Student: The surface in question, on a copper chaperone from Burkholderiales, takes in a helix and the strands and loops beside it. The binder is a nanobody, numbered sequentially along its chain.

Target: MNTEHTFQVPDLSCGHCVASVTKALAPLGAQVQADPTTKQVRVSAPESVGRDRLVQALQAAGYPPAEG

Starting nanobody: QVQLVESGGGLVQAGGSLRLSCAVSGRISSNDFMGWFRQAPGKEREFVATIDVSDGSTLYADSVKGRFTISRDTAKNMVFLQMNSLKIEDTALYYCAVIRVEEDSSGYWPTGYTYWGQGTQVTVSS

This is the structural model for those sequences.
Amino acid sequence: MNTEHTFQVPDLSCGHCVASVTKALAPLGAQVQADPTTKQVRVSAPESVGRDRLVQALQAAGYPPAEG
Amino acid sequence: QVQLVESGGGLVQAGGSLRLSCAVSGRISSNDFMGWFRQAPGKEREFVATIDVSDGSTLYADSVKGRFTISRDTAKNMVFLQMNSLKIEDTALYYCAVIRVEEDSSGYWPTGYTYWGQGTQVTVSS
């Protein structure tokens, strides 16, 4: 079962950034939808993957979410 | 739709080499990334290597840099991982992956997809 998480990612500026975020979250089994205009990132990930782990992966990739 | 079939895993002695292959069926876009990930028992799946289809550039995890080489055969739509100087810590289930970002014209949100193979086991013994 997957759980959906929504993040605000201020550094998300273009479609290429979506590819970078997708690559960073791929090891966690996540699917990513992102809107560079609103800086929203929607992540669908398995229930075993907690929000804190997603935050860590985003931070490590250079896309820290504004609100944890 | 993309389907991925890995092969080439097995049991190998530390210091040895293996070559993993991944047959990719379906269309590959110039915006795709192709690559390898691995999952050791009790651990999360981790990045190993990717190749950018648009320009052929490669990226490696620090733990494998200098020992592993990713490559493609574009005519046969295959991706390979040459693994040299294998260590016990390289033991894992290795997954081929395709990462695709598409802009959905009806929803206009860029969507990132990751397609996974079933995995091939690599076991490194001392």

Tutor: Every structure here is computed, as is every verdict on whether a change helps binding; nothing is measured. Each trial modifies the baseline, the best design so far.

Student: The first trial is V101Y in the binder's CDR3. The start has no reliable placement, so Val101 has no known partners. Would the predictions prefer this variant?

Tutor: No, the baseline is predicted to bind better. The variant also lacks a dependable pose, so contacts can't tell us why.

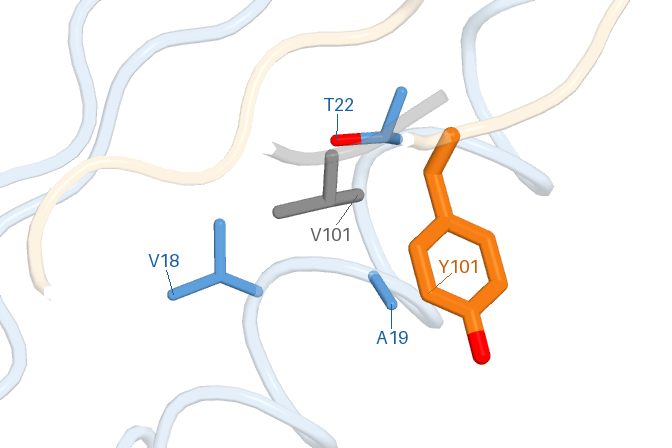
V101Y near target Val18, Ala19 and Thr22, with the old side chain gray, the new one orange and target residues blue. Here and below, any dashes link polar atoms that lie close in one sampled model; the description keeps to bonds found in a majority of the models.

Student: Next come D52E in CDR2 with G107S and P110L in CDR3, again with no known contacts. Is predicted binding better, or not?

Tutor: Far better, and this becomes the baseline. A credible pose appears: binder Glu52 hydrogen-bonds to target His16, while binder Leu110 rests against target Val18 and Pro36 and forms a backbone hydrogen bond with Ala34. Binder Ser107 makes no lasting contact. Longer reach at 52 and a freed backbone NH at 110 may both help, but this trial can't divide the credit.

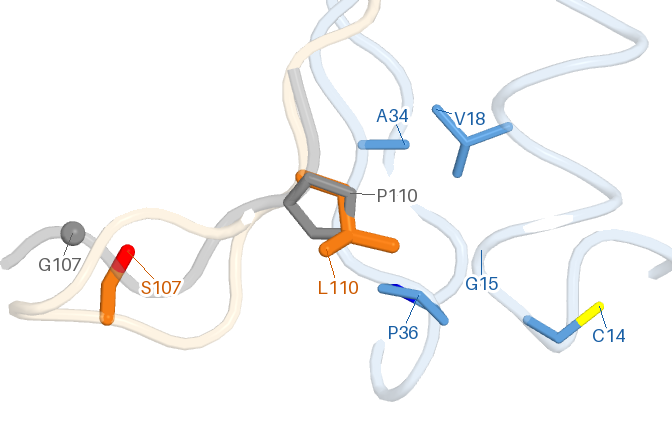
P110L and G107S, with target Val18, Ala34 and Pro36.

Student: A quick check on L110V, shortening the leucine that lies against target Val18 and Pro36: predicted gain, loss, or wash?

Tutor: A large loss. Valine keeps the same partners and backbone bond, but binder Glu52 loses its bond to target His16. Perhaps the shorter, beta-branched side chain shifts how the binder sits.

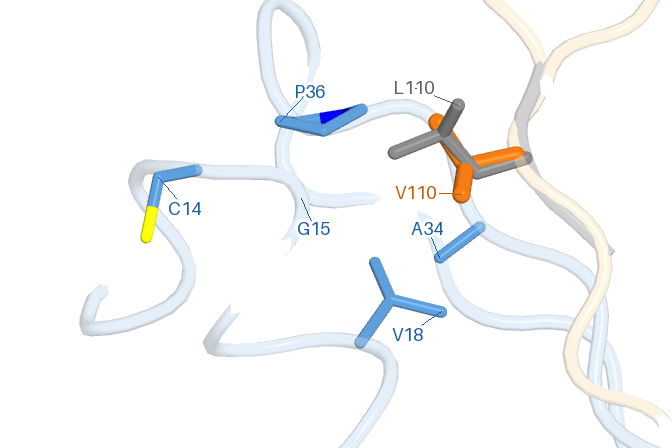
L110V, with target Val18, Ala34 and Pro36.

Student: Take L59S in CDR2 with G112E and Y113Q in CDR3. Binder Leu59 grazes target Lys23, Gly112 bonds backbone to backbone with target Val32, and Tyr113 brushes target Thr22 and Gln31. Does the modelled complex tighten or loosen?

Tutor: It loosens greatly, leaving no trustworthy pose. Glutamate may crowd the close backbone approach that glycine allows, though the other changes could contribute.

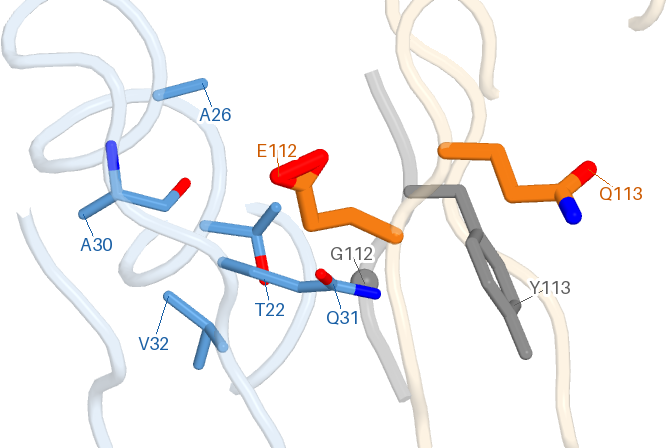
G112E and Y113Q, with target Thr22, Gln31 and Val32.

Student: What about T50R and E52Q in CDR2, plus T114L in CDR3? Binder Thr50 touches target Lys23, Glu52 bonds to target His16, and Thr114 meets target Ala26. Is the set a predicted improvement or a liability?

Tutor: A serious liability, with no settled pose. Arginine beside the target's lysine could be repelled, and glutamine removes the charge facing its histidine, but neither is tested alone.

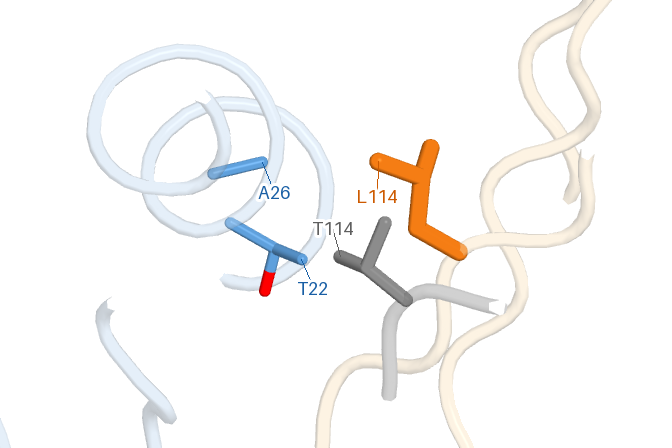
T114L, with target Thr22 and Ala26.

Student: Evaluate L59K with the CDR3 changes I99P and Y113W. Binder Ile99 lies against target Thr22 and Lys23, while Leu59 and Tyr113 have only their glancing contacts.

Tutor: Predicted affinity falls sharply, and the placement becomes uncertain. Proline may distort the loop and give up isoleucine's packing, while lysine adds positive charge near target Lys23. The blame can't be apportioned.

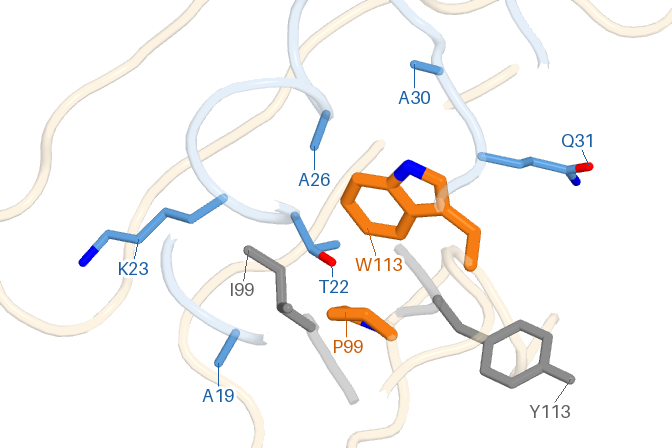
Y113W and I99P, with target Ala19, Thr22, Lys23 and Gln31.

Student: Now L59M, L110V and T111E. Binder Leu59 skims target Lys23, Leu110 covers target Val18 and Pro36, and Thr111 in CDR3 leans on target Gln33. Would this variant be preferred?

Tutor: No, the baseline has the better predicted binding. Binder Met59 and Val110 keep the old contacts, and Glu111 adds a hydrogen bond to target Gln33. The drop is smaller than with L110V alone, so the other changes may partly offset it.

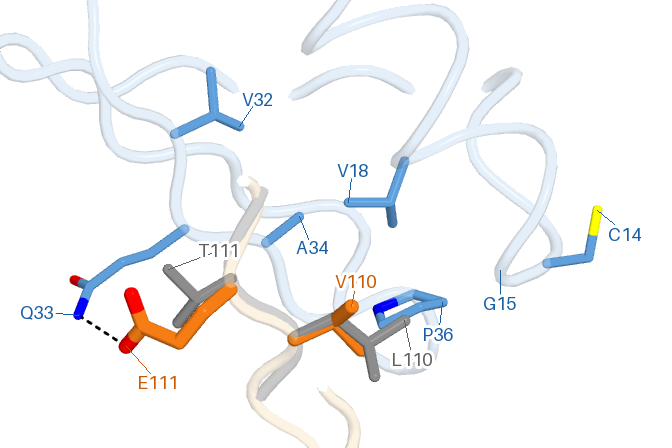
L110V and T111E, with target Val18, Gln33, Ala34 and Pro36.

Student: With T111V alone, replacing that threonine against target Gln33, is computed binding better?

Tutor: Better, yes, and Val111 joins the baseline. It meets the same glutamine. Valine is shaped like threonine with a methyl for the hydroxyl, so it may pack more comfortably or favor a strand-like backbone.

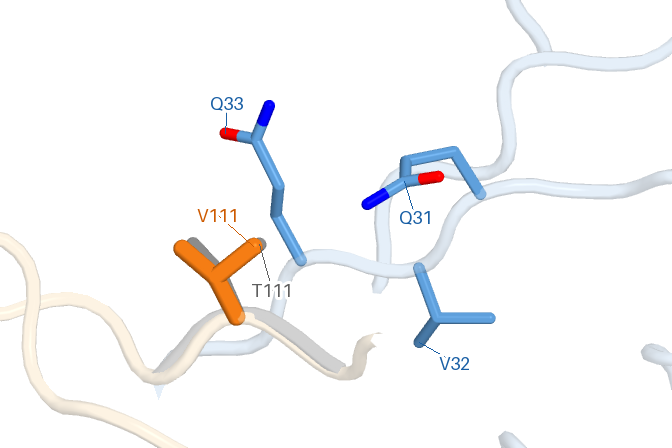
T111V, with target Gln31, Val32 and Gln33.

Student: Consider F33L in CDR1 with G112A and Y113F. Binder Phe33 sits on target His16 and Ala19, Gly112 bonds to target Val32, and Tyr113 just reaches target Thr22 and Gln31. Gain, loss, or wash?

Tutor: A large predicted loss. Binder Leu33 only grazes target Ala19, and Phe113 has no steady partner. Binder Ala112 keeps the backbone bond and adds contact with target Thr22. Reduced coverage of the helix is a plausible cause, though it isn't isolated.

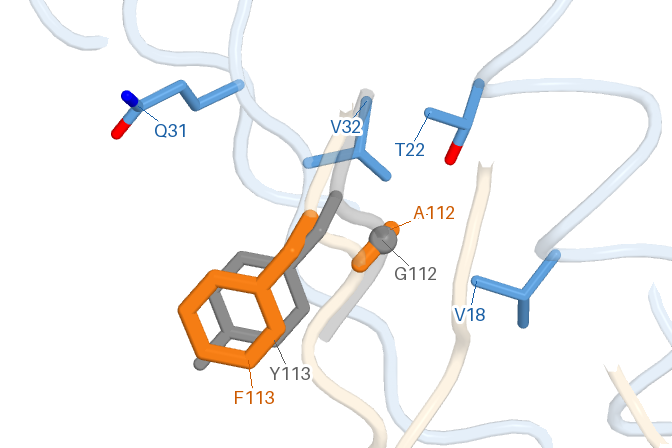
G112A and Y113F, with target Thr22, Gln31 and Val32.

Student: In the model, does L110Y, putting a ring where leucine meets target Val18 and Pro36, tighten or loosen the complex?

Tutor: It loosens it considerably. Tyrosine keeps leucine's contacts and also reaches target Gly15. But binder Arg45, Val111 and Thr114 come away from target Pro27, Gln33 and Ala26, respectively. With valine also failing, I infer that this spot needs leucine's size and shape to seat the rest of the binder.

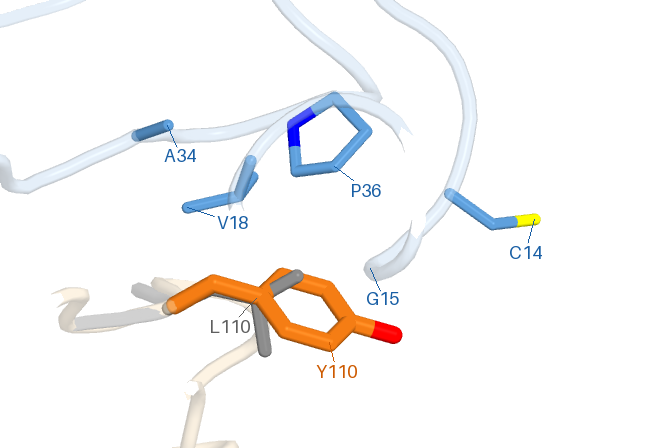
L110Y, with target Gly15, Val18, Ala34 and Pro36.

Student: V111R replaces the valine resting on target Gln33. Does it improve predicted binding, or is it a liability?

Tutor: It's a major liability. Arginine still touches that glutamine, so the contacts don't explain it. A compact, uncharged side chain may simply suit this stretch better.

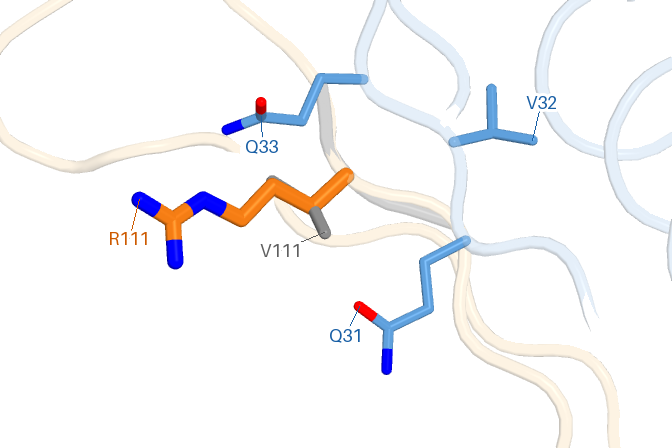
V111R, with target Gln31, Val32 and Gln33.

Student: Evaluate E52S, V101P and L110M. Binder Glu52 bonds to target His16, Val101 packs against target Val18 and Ala19, and Leu110 against target Val18 and Pro36.

Tutor: Computed affinity decreases steeply, and no convincing pose remains. Serine may be too short for the histidine, and the other changes both disturb packing around target Val18. Any of them could be responsible.

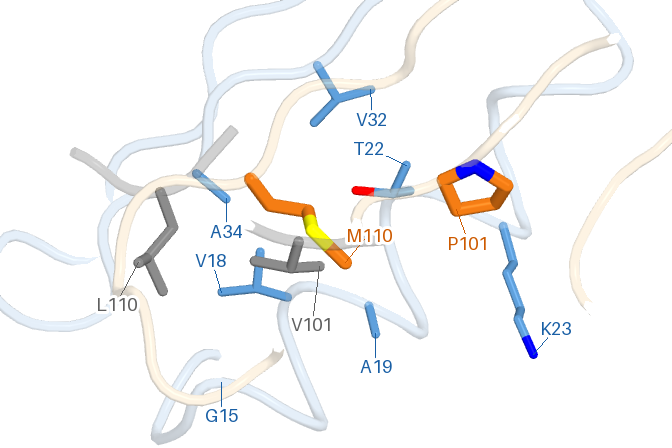
L110M and V101P, with target Val18, Ala19 and Ala34.

Student: Then W109Y, L110V and G112L, all in CDR3. Binder Trp109 spreads over target Gln33, Ala34, Asp35, Gln40 and Arg42, while Leu110 and Gly112 bond to the backbone of target Ala34 and Val32. Is this variant preferred?

Tutor: No, the baseline is predicted to bind far better, and the variant has no dependable placement. L110V is already costly alone; a smaller ring at 109 and bulk at 112 may compound it.

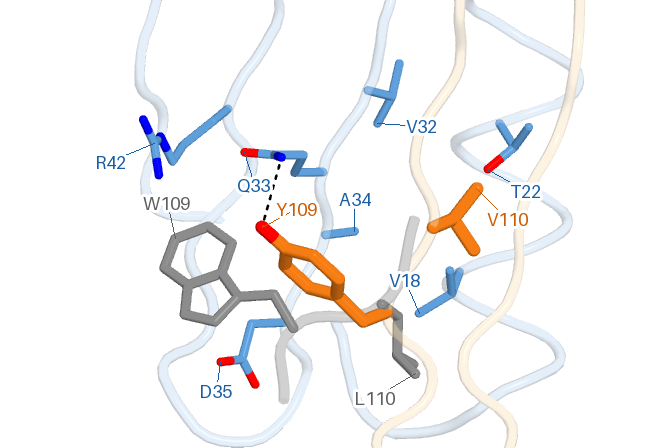
L110V and W109Y, with target Val18, Gln33, Ala34, Asp35 and Arg42.

Student: Try E52D, V101I and V111T, where the present residues meet target His16, Val18 with Ala19, and Gln33, respectively. Is modelled binding better, or not?

Tutor: It's much worse. The shorter binder Asp52 only brushes target His16, while Ile101 and Thr111 keep the same partners. Binder Thr50 gains a hydrogen bond to target Lys23, without rescuing the design. Losing the histidine bond and undoing T111V probably both cost something.

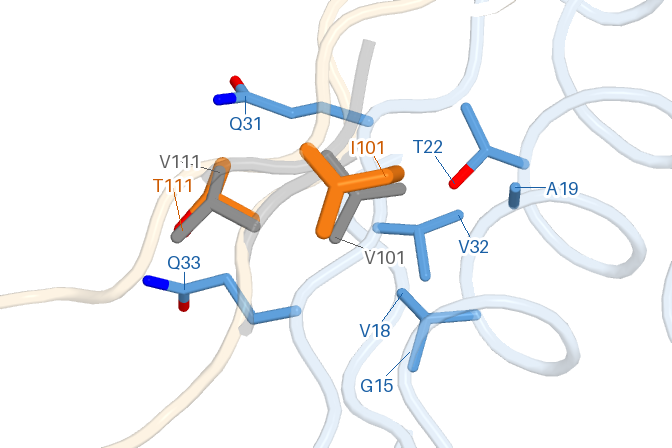
V101I and V111T, with target Val18, Ala19 and Gln33.

Student: How about F33W, L59M and Y113R? Binder Phe33 covers target His16 and Ala19, Leu59 grazes target Lys23, and Tyr113 skims target Thr22 and Gln31. Predicted gain, loss, or wash?

Tutor: A gain, and all three enter the baseline. Binder Trp33 keeps the old contacts and extends to target Ser20 and Lys23, while Met59 and Arg113 touch only lightly. Binder Phe37 gains contact with target Ala26, though Val111 leaves target Gln33. The broader ring along the helix is the likeliest reason, but it isn't tested alone.

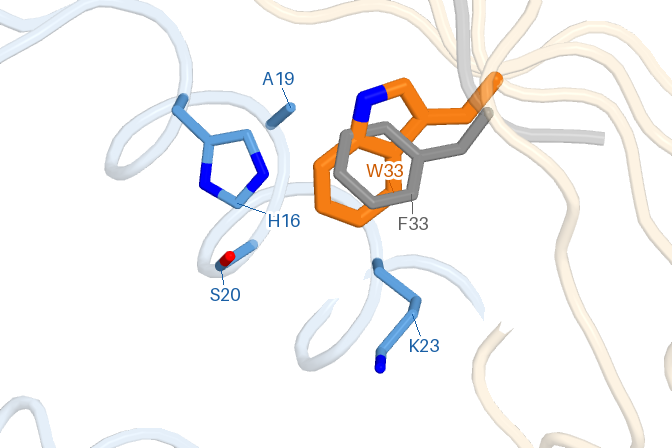
F33W, with target His16, Ala19, Ser20 and Lys23.

Student: Take W33F, G112P and R113F. Binder Trp33 spans that helical patch, Gly112 bonds to target Val32, and Arg113 brushes target Thr22. Does the modelled complex tighten or loosen?

Tutor: It loosens greatly, with no reliable pose. Phenylalanine at 33 is compatible with earlier poses, so I suspect Pro112, whose rigid ring and missing backbone NH could disrupt pairing with the target's strand.

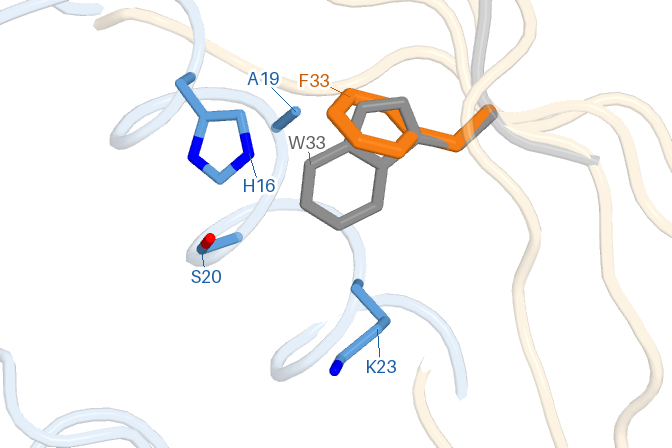
W33F, with the variant laid onto the earlier design's pose, beside target His16, Ala19, Ser20 and Lys23.

Student: Which design comes out best overall?

Tutor: The one carrying F33W, D52E, L59M, G107S, P110L, T111V and Y113R. It is predicted to bind far better than the start, with a confidently modelled interface.

Final nanobody: QVQLVESGGGLVQAGGSLRLSCAVSGRISSNDWMGWFRQAPGKEREFVATIEVSDGSTMYADSVKGRFTISRDTAKNMVFLQMNSLKIEDTALYYCAVIRVEEDSSSYWLVGRTYWGQGTQVTVSS

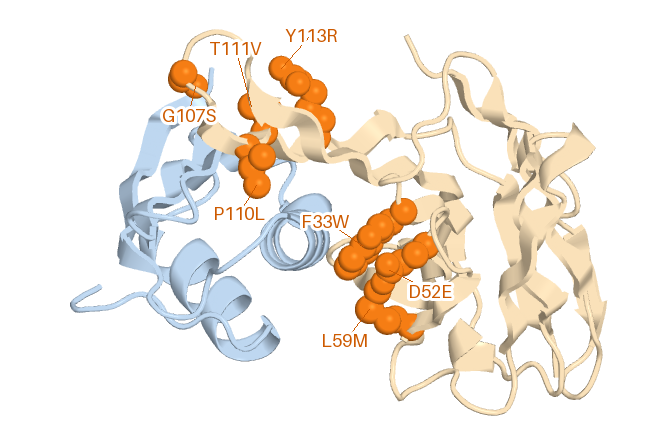
The whole final complex, with the target pale blue, the binder pale orange and side chains that differ from the start as orange spheres.

Student: So what does this target want from a binder?

Tutor: Along its helix, the predictions favor a broad aromatic at binder position 33, a glutamate at 52 that reaches target His16, and aliphatic packing from binder Ile99 and Val101. Along its strands, they favor binder Trp109 lying across the surface, leucine at 110, compact valine at 111 and glycine at 112, with backbone bonds to target Ala34 and Val32. The clearest evidence is at 110 and 111, where single changes isolate the effect.

The binder's framework contributes too, although no trial varies it. Phe37, Arg45 and Trp116, with CDR3's Thr114, cover target Ala26 and Pro27; Phe47 meets target Lys23; and Glu44 touches target Leu28 and forms a salt bridge with Arg53.

The predictions argue against valine or tyrosine at 110 and arginine at 111. More tentatively, they disfavor shortening Glu52, shrinking the rings at 33 and 109, adding bulk at 112, and putting proline into the contacting parts of CDR3. They favor keeping the whole interface seated over gaining one more local contact.